The binding site on the FlgD/Vpr Ig-like domain-containing protein from the FCB group poses a problem of mixed chemistry. Hydrophobic side chains, on its β-strands and on an adjoining loop, lie among lysines and glutamines. A binder has to cover the nonpolar surface while leaving those charged and polar groups with suitable partners or access to water.

The target sequence, which may be one domain of the full protein, was: MQIEEGLSITEKSGTRIGEFVLHQNYPNPFNPETVIEYQLPRAADVEISIFNLQGQKMTTLVQEYRSAGSHKIIWDGTDKYSQQVASGVYLYQLKIGKFMQVKKMMLLR

The starting design was a helical minibinder of 90 residues: MNFNIKFPDDDFSKALEILMDFIEALEQGKVNFSDKEIEEIYDSFKRFYERIKRKRPDKYSKEQLSMFESVLEMFREQFEEYKKRKKEKQ

Every structure and effect on binding described here came from a predictive model, so each is a plausible estimate and none is a measurement.

The starting design met the target with helices 1 and 3. On helix 1, F12, S13, L16 and E17 gathered around target L53, M20 lay across target L91 and V102 to K104, and D21 and E27 formed salt bridges with target K104 and K103, respectively. On helix 3, Q64 hydrogen-bonded to the backbone of target Q54, M67 rested on target F51, G55 and V102, and M74 covered target M100 to V102. Each step applied one or more substitutions to the best design so far and was judged against it.

Step 1 introduced S13A and S66D, and the variant ranked better. On helix 1, S13 had touched target L53 and hydrogen-bonded to target Q54. Alanine gave up the hydrogen bond but stayed against the leucine. Position 66, on helix 3, had no lasting contact with the target as either serine or aspartate. Alanine favors helices and suits a nonpolar neighbor, but the contacts did not explain the gain, and it could not be assigned to either substitution. Both were carried forward.

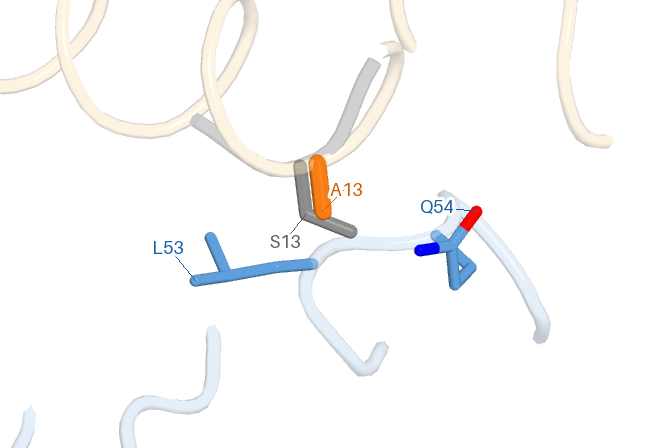
S13A beside target L53 and Q54, with the old side chain in gray, the new one in orange and target residues in blue. In every panel, a dashed line is a polar contact in that particular model; the text follows the consensus of the predictions, so the two can differ.

In step 2, L16M on its own ranked far better. The methionine on helix 1 lay against target L53 and L91, just as the leucine had. The differences appeared nearby, where binder A13 now reached target Q54 and binder M67 reached target L91. Methionine is about as large as leucine but unbranched and more flexible, so it may have fitted between the target leucines in a way that let both helices settle more closely. This variant became the best design so far.

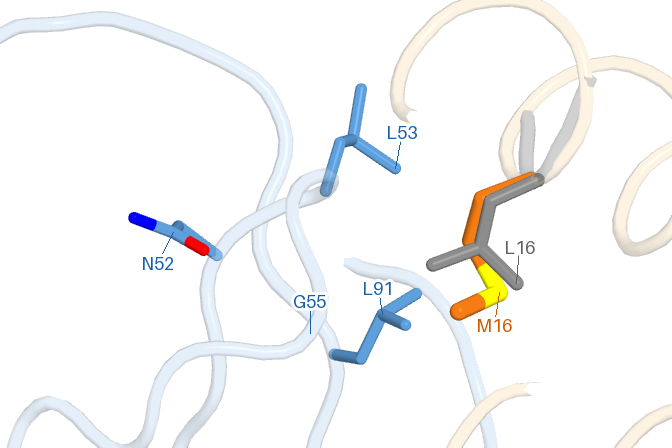
L16M with target N52, L53, G55 and L91.

The substitution D21E, made in step 3, was predicted to be harmful. Aspartate and glutamate at this helix 1 position both formed a salt bridge with target K104, so the contacts offered no clear reason. The longer side chain may have had to give up more freedom to make the same ion pair. D21 was retained.

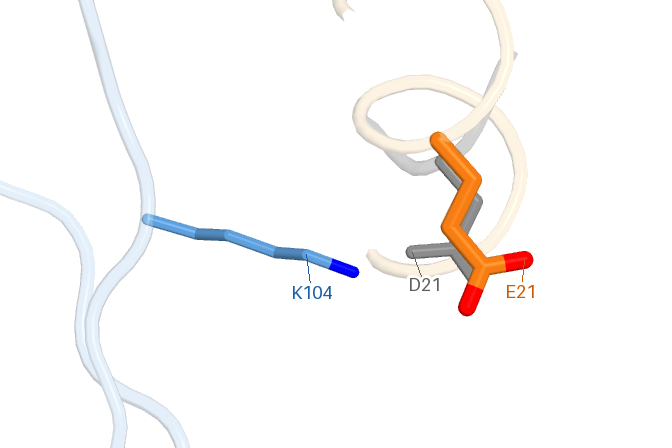
D21E with target K104.

Step 4 combined E17Q, E24Y and M67D, and the result ranked far worse. The model could no longer place the binder with confidence, which left only the old contacts to interpret. On helix 1, E17 had rested on target L53 and E24 had only grazed target K104. On helix 3, M67 had covered target F51, G55, L91 and V102. A short, charged aspartate would be costly to bury on such a nonpolar patch, making M67D the likeliest cause, although it was not tested alone. None of the three was kept.

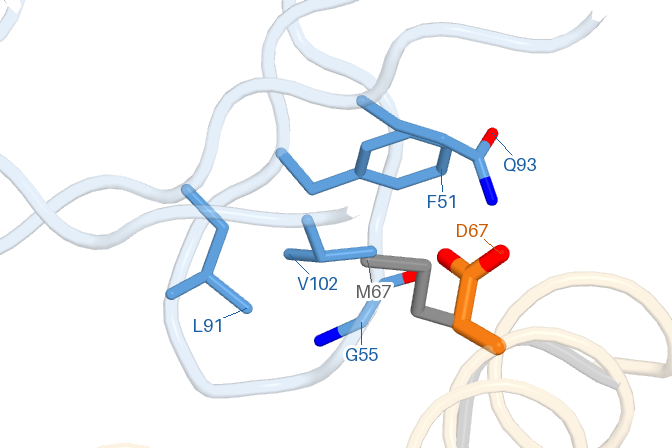
M67D, superimposed on the earlier design's pose, with target F51, G55, L91, Q93 and V102.

With D21G, E27H and M67G in step 5, the design also ranked far worse, and its position on the target was uncertain. D21 and E27 had supplied the salt bridges to target K104 and K103, and neither glycine nor histidine offers a negative charge in their place. Glycine at 67 left no side chain to cover the patch around target F51 and V102, and glycines also tend to destabilize helices. Any of these changes could have contributed, and the variant was discarded.

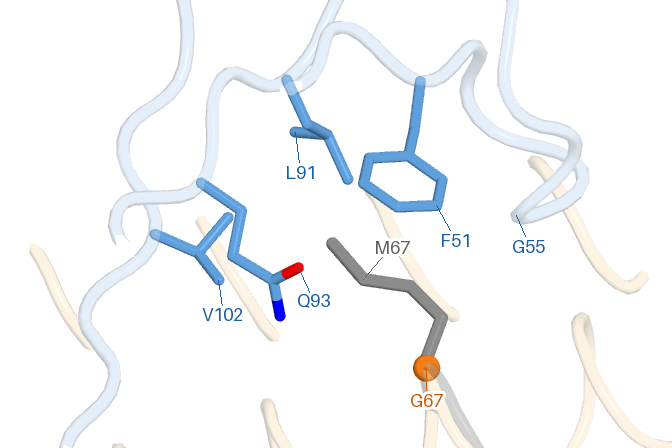
M67G, superimposed on the earlier design's pose, with target F51, G55, L91, Q93 and V102.

Step 6 brought together F12Y, E27D and Y60A, which ranked worse. Tyrosine at 12, on helix 1, kept the phenylalanine's contacts with target L53 and Q54 and extended to G55. The shorter aspartate at 27, however, hardly reached target K103, and the salt bridge was gone. Binder Y60, in a loop, had brushed target Q54, whereas alanine made no steady contact, and binder Q64 lost its packing against target G55 and Q56. These losses plausibly outweighed the tyrosine's added reach, though the effects could not be separated. The best design so far was unchanged.

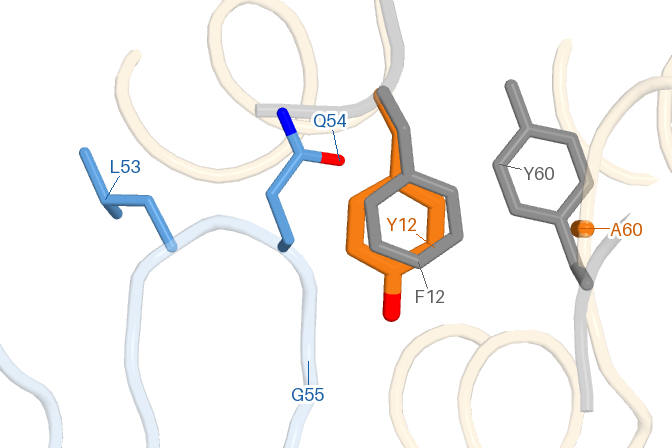
F12Y and Y60A with target L53, Q54 and G55.

When F12L was tested alone in step 7, it ranked far worse. The phenylalanine ring had lain against target L53 and Q54, while leucine made only glancing contact with them. Since both residues are hydrophobic, the loss suggested that position 12 needed the length and broad face of an aromatic ring to cover this loop. F12 stayed in place.

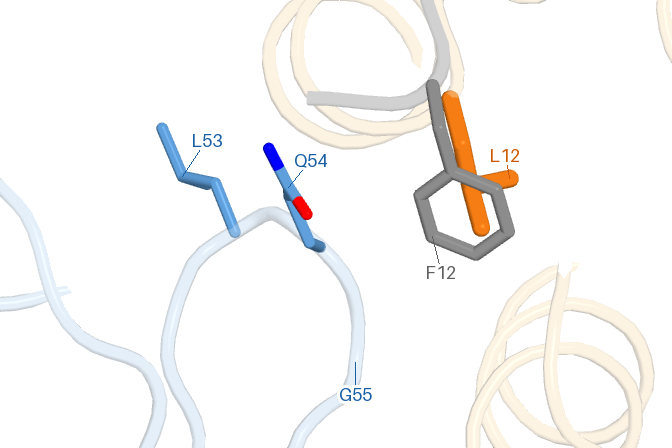
F12L with target L53, Q54 and G55.

The pair M20R and E27Q, in step 8, was predicted to be very harmful, and no reliable binding arrangement emerged. M20 had stretched from helix 1 over target L91 and V102 to K103 and K104. Arginine would put a positive charge on nonpolar surface and close to those lysines, while glutamine at 27 removed the negative charge that had paired with target K103. Both changes probably worked against this positively charged edge of the site, and neither was adopted.

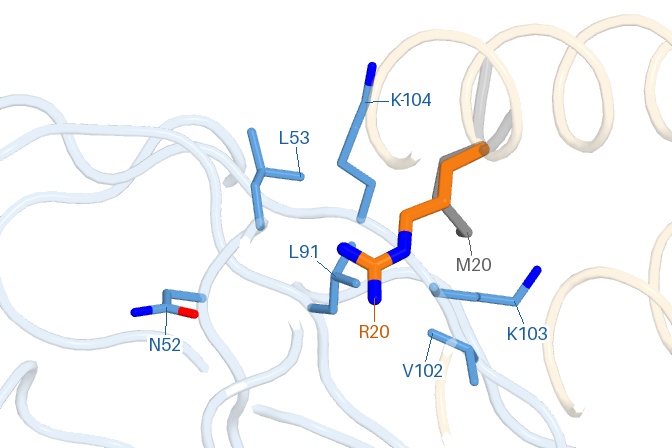
M20R, superimposed on the earlier design's pose, with target L53, L91, V102, K103 and K104.

Step 9 paired A13K with V71M and ranked far worse, again without a dependable placement of the binder. A13 had sat directly against target L53 and Q54, and V71, on helix 3, had lightly touched target M100 and V102. Both replacements were larger, and the lysine also brought a charge next to a target leucine. Crowding at either position could have kept the helices from seating, but this remained an inference. Both substitutions were dropped.

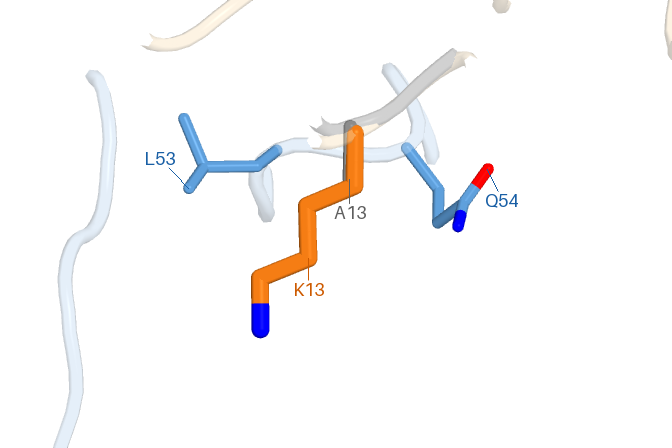
A13K, superimposed on the earlier design's pose, with target L53 and Q54.

In step 10, F12Y, M67F and M74L together ranked better. Tyrosine at 12 again added target G55 to the contacts with L53 and Q54. Phenylalanine at 67 covered the same target residues as the methionine had, F51, G55, L91 and V102, but with a larger, rigid ring that may have filled the space more completely. Further along helix 3, M74 had by this stage been touching target Q101 and V102, and leucine reached M100 as well. A hydrogen bond from binder E63 to the backbone of target K57 was lost. Fuller nonpolar packing was a reasonable explanation for the net gain, although no single substitution could claim it. All three entered the best design so far.

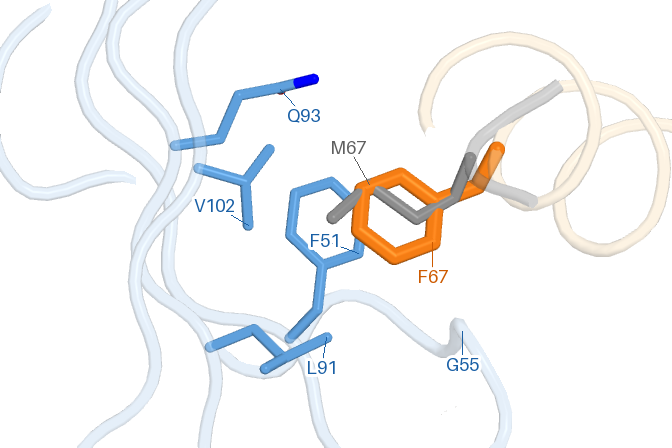
M67F with target F51, G55, L91, Q93 and V102.

Step 11 made the reversion Y12F along with A25L, a combination predicted to be harmful. Where the tyrosine had spanned target L53, Q54 and G55, phenylalanine touched only Q54. On helix 1, A25 had made no stable contact, and the leucine reached target I3, outside the main site. That new contact may have shifted the helix and drawn the ring away from target L53, but the two effects could not be told apart. The variant was set aside.

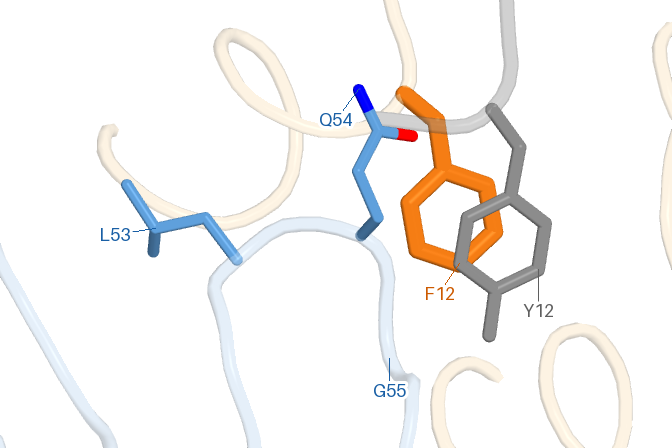
Y12F with target L53, Q54 and G55.

Y12F recurred in step 12, this time with F33I, and the design ranked about the same. Phenylalanine lost the contact with target G55 but held on to both L53 and Q54. Position 33, in a binder loop, did not engage the target before or after. Unless the two changes offset each other, the tyrosine hydroxyl contributed little, which pointed to A25L as the likelier problem in step 11 and to the helix 3 substitutions as the likelier benefit in step 10. The design kept Y12 and F33.

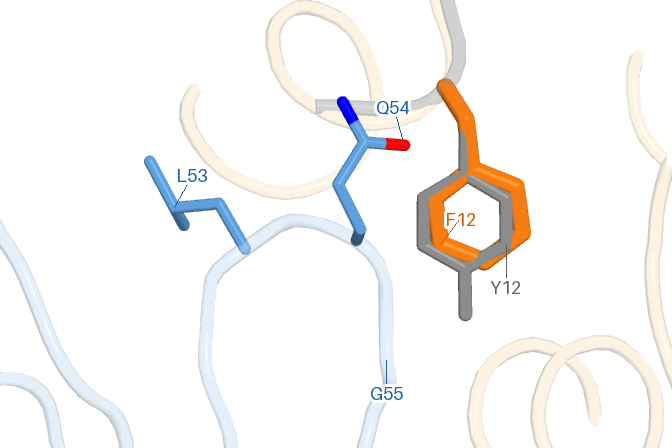
Y12F with target L53, Q54 and G55.

The substitution in step 13, E37D, was predicted to be harmless. It shortened an acidic side chain on helix 2, where neither residue made steady contact with the target. With no advantage to show, it was not carried forward.

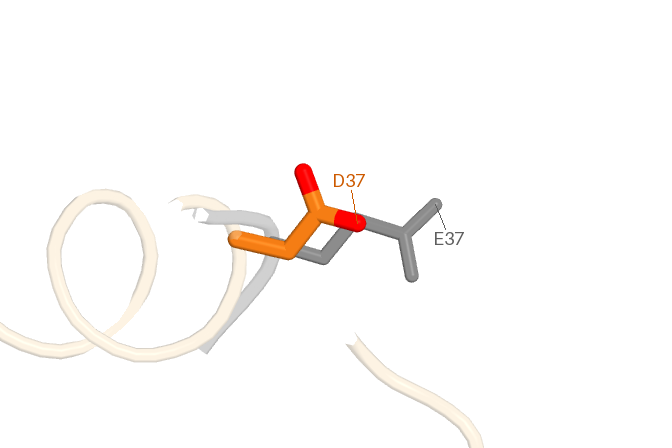
E37D, with no target residue near enough to be drawn.

Step 14 restored the original serine through A13S, and the ranking was essentially unchanged. Alanine had packed against target L53 and Q54, whereas serine touched L53 and regained its hydrogen bond to Q54. Either small residue therefore appeared acceptable, perhaps because the hydrogen bond only made up for the water that serine gave up. This also cautioned against crediting S13A for the gain in step 1, although the surrounding design had since changed. A13 remained.

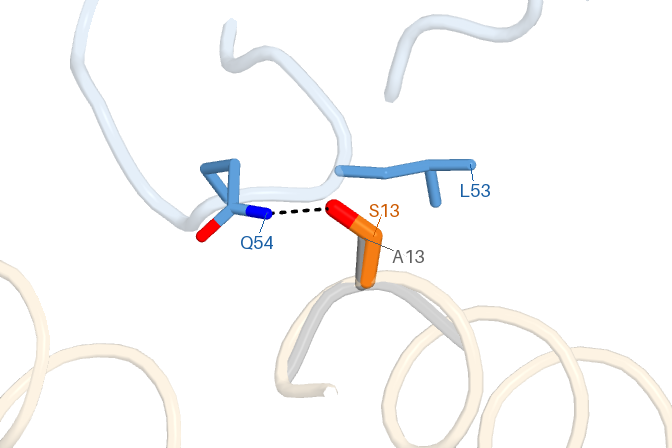
A13S with target L53 and Q54.

In step 15, E81L made no appreciable difference to the ranking. Neither the glutamate nor the leucine, far along helix 3, formed a persistent contact with the target. The added hydrophobic group apparently had no target surface to cover, and it was not retained.

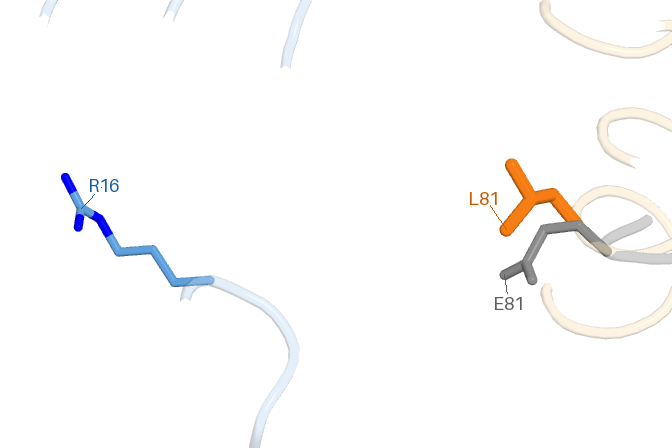
E81L with target R16.

M20N and Q64S, applied together in step 16, ranked far worse. M20 had been covering target L91, V102 and K103, but the shorter, polar asparagine reached only L91. Serine at 64 preserved the hydrogen bond to the backbone of target Q54 and added one to that of G55, while losing contact with Q56. Binder M16 also came away from target L53. The extra hydrogen bond evidently did not compensate, and lost nonpolar coverage was the most plausible cause, though the share of each substitution was unknown. Both were rejected.

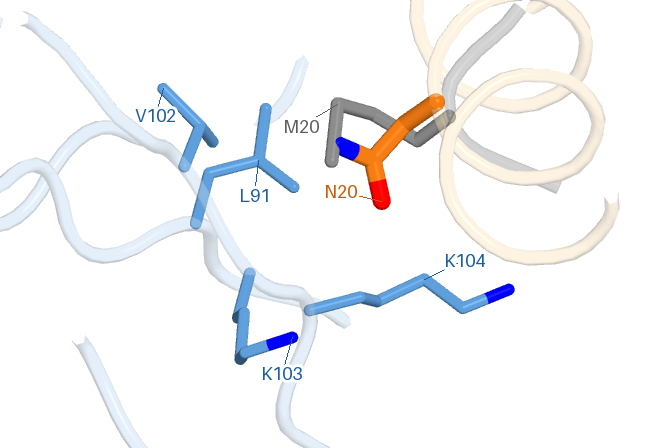
M20N with target L91, V102, K103 and K104.

Step 17 introduced M16A and M20Q, which were predicted to be very harmful and left the binder's placement unresolved. These methionines, a turn apart on helix 1, had formed a continuous nonpolar surface over target L53, L91, V102 and K103. Alanine removed most of one side chain, and glutamine replaced the other with a polar group of similar length. The pair probably stripped the center of the interface of its hydrophobic packing, and both methionines were kept.

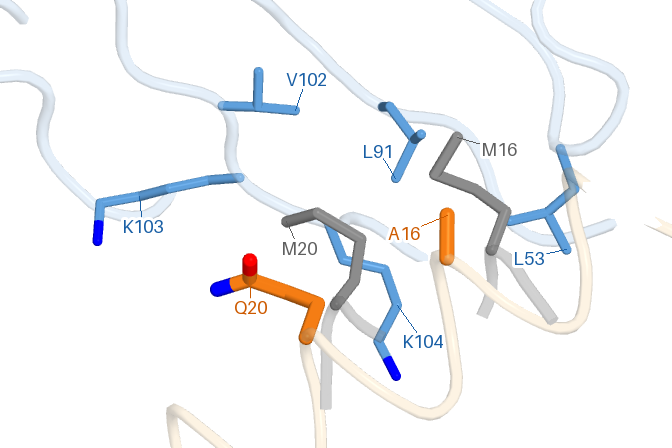
M16A and M20Q, superimposed on the earlier design's pose, with target L53, L91, V102, K103 and K104.

For R85G in step 18, the predicted effect was neutral. The position lay near the end of helix 3 and had no sustained target contact with either residue. Glycine may have been tolerated because any loosening of the helix there was remote from the main site. The substitution was not adopted.

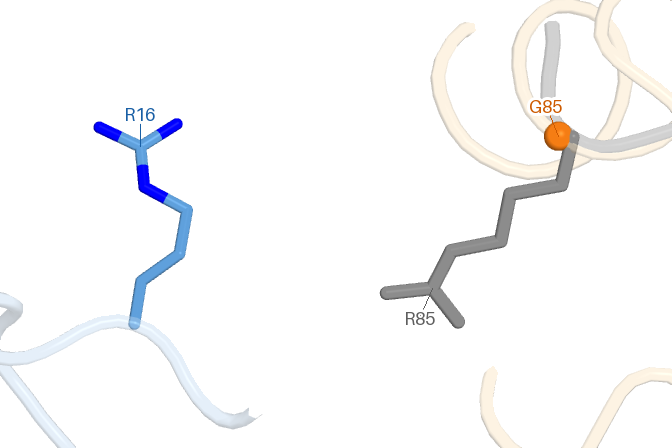
R85G with target R16.

The best design overall was the one from step 10, which carried F12Y, S13A, L16M, S66D, M67F and M74L. It ranked far better than the starting design, and its interface was predicted with confidence.

Its sequence was: MNFNIKFPDDDYAKAMEILMDFIEALEQGKVNFSDKEIEEIYDSFKRFYERIKRKRPDKYSKEQLDFFESVLELFREQFEEYKKRKKEKQ

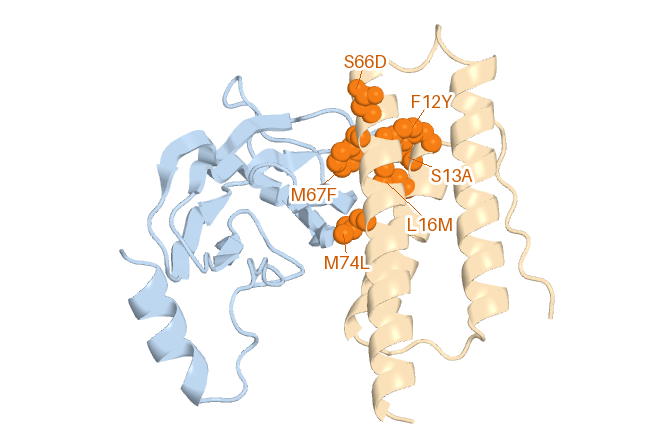
The whole final complex, with the target in pale blue, the binder in pale orange and the side chains that differ from the start as orange spheres.

Taken together, the predictions favored a binder that covered target F51, L53, L91 and V102 with large nonpolar side chains. Methionine at binder position 16 had the clearest individual support, and an aromatic ring at 12, either phenylalanine or tyrosine, was much preferred to leucine. The best design completed this surface with M20, F67 and L74, though these were only ever varied alongside other positions. Position 13 accepted alanine or serine. At the rim, the predictions favored aspartate over glutamate at 21, facing target K104, and were consistent with keeping E27 long enough to reach target K103 and Q64 against the backbone of target Q54.

The changes to avoid, judged mostly from combined substitutions, were charged, polar or very small residues at 16, 20 and 67, added bulk at 13 and 71 together, and loss of the acidic partners for the target lysines. Single substitutions away from the interface, at 37, 81 and 85, brought no predicted benefit.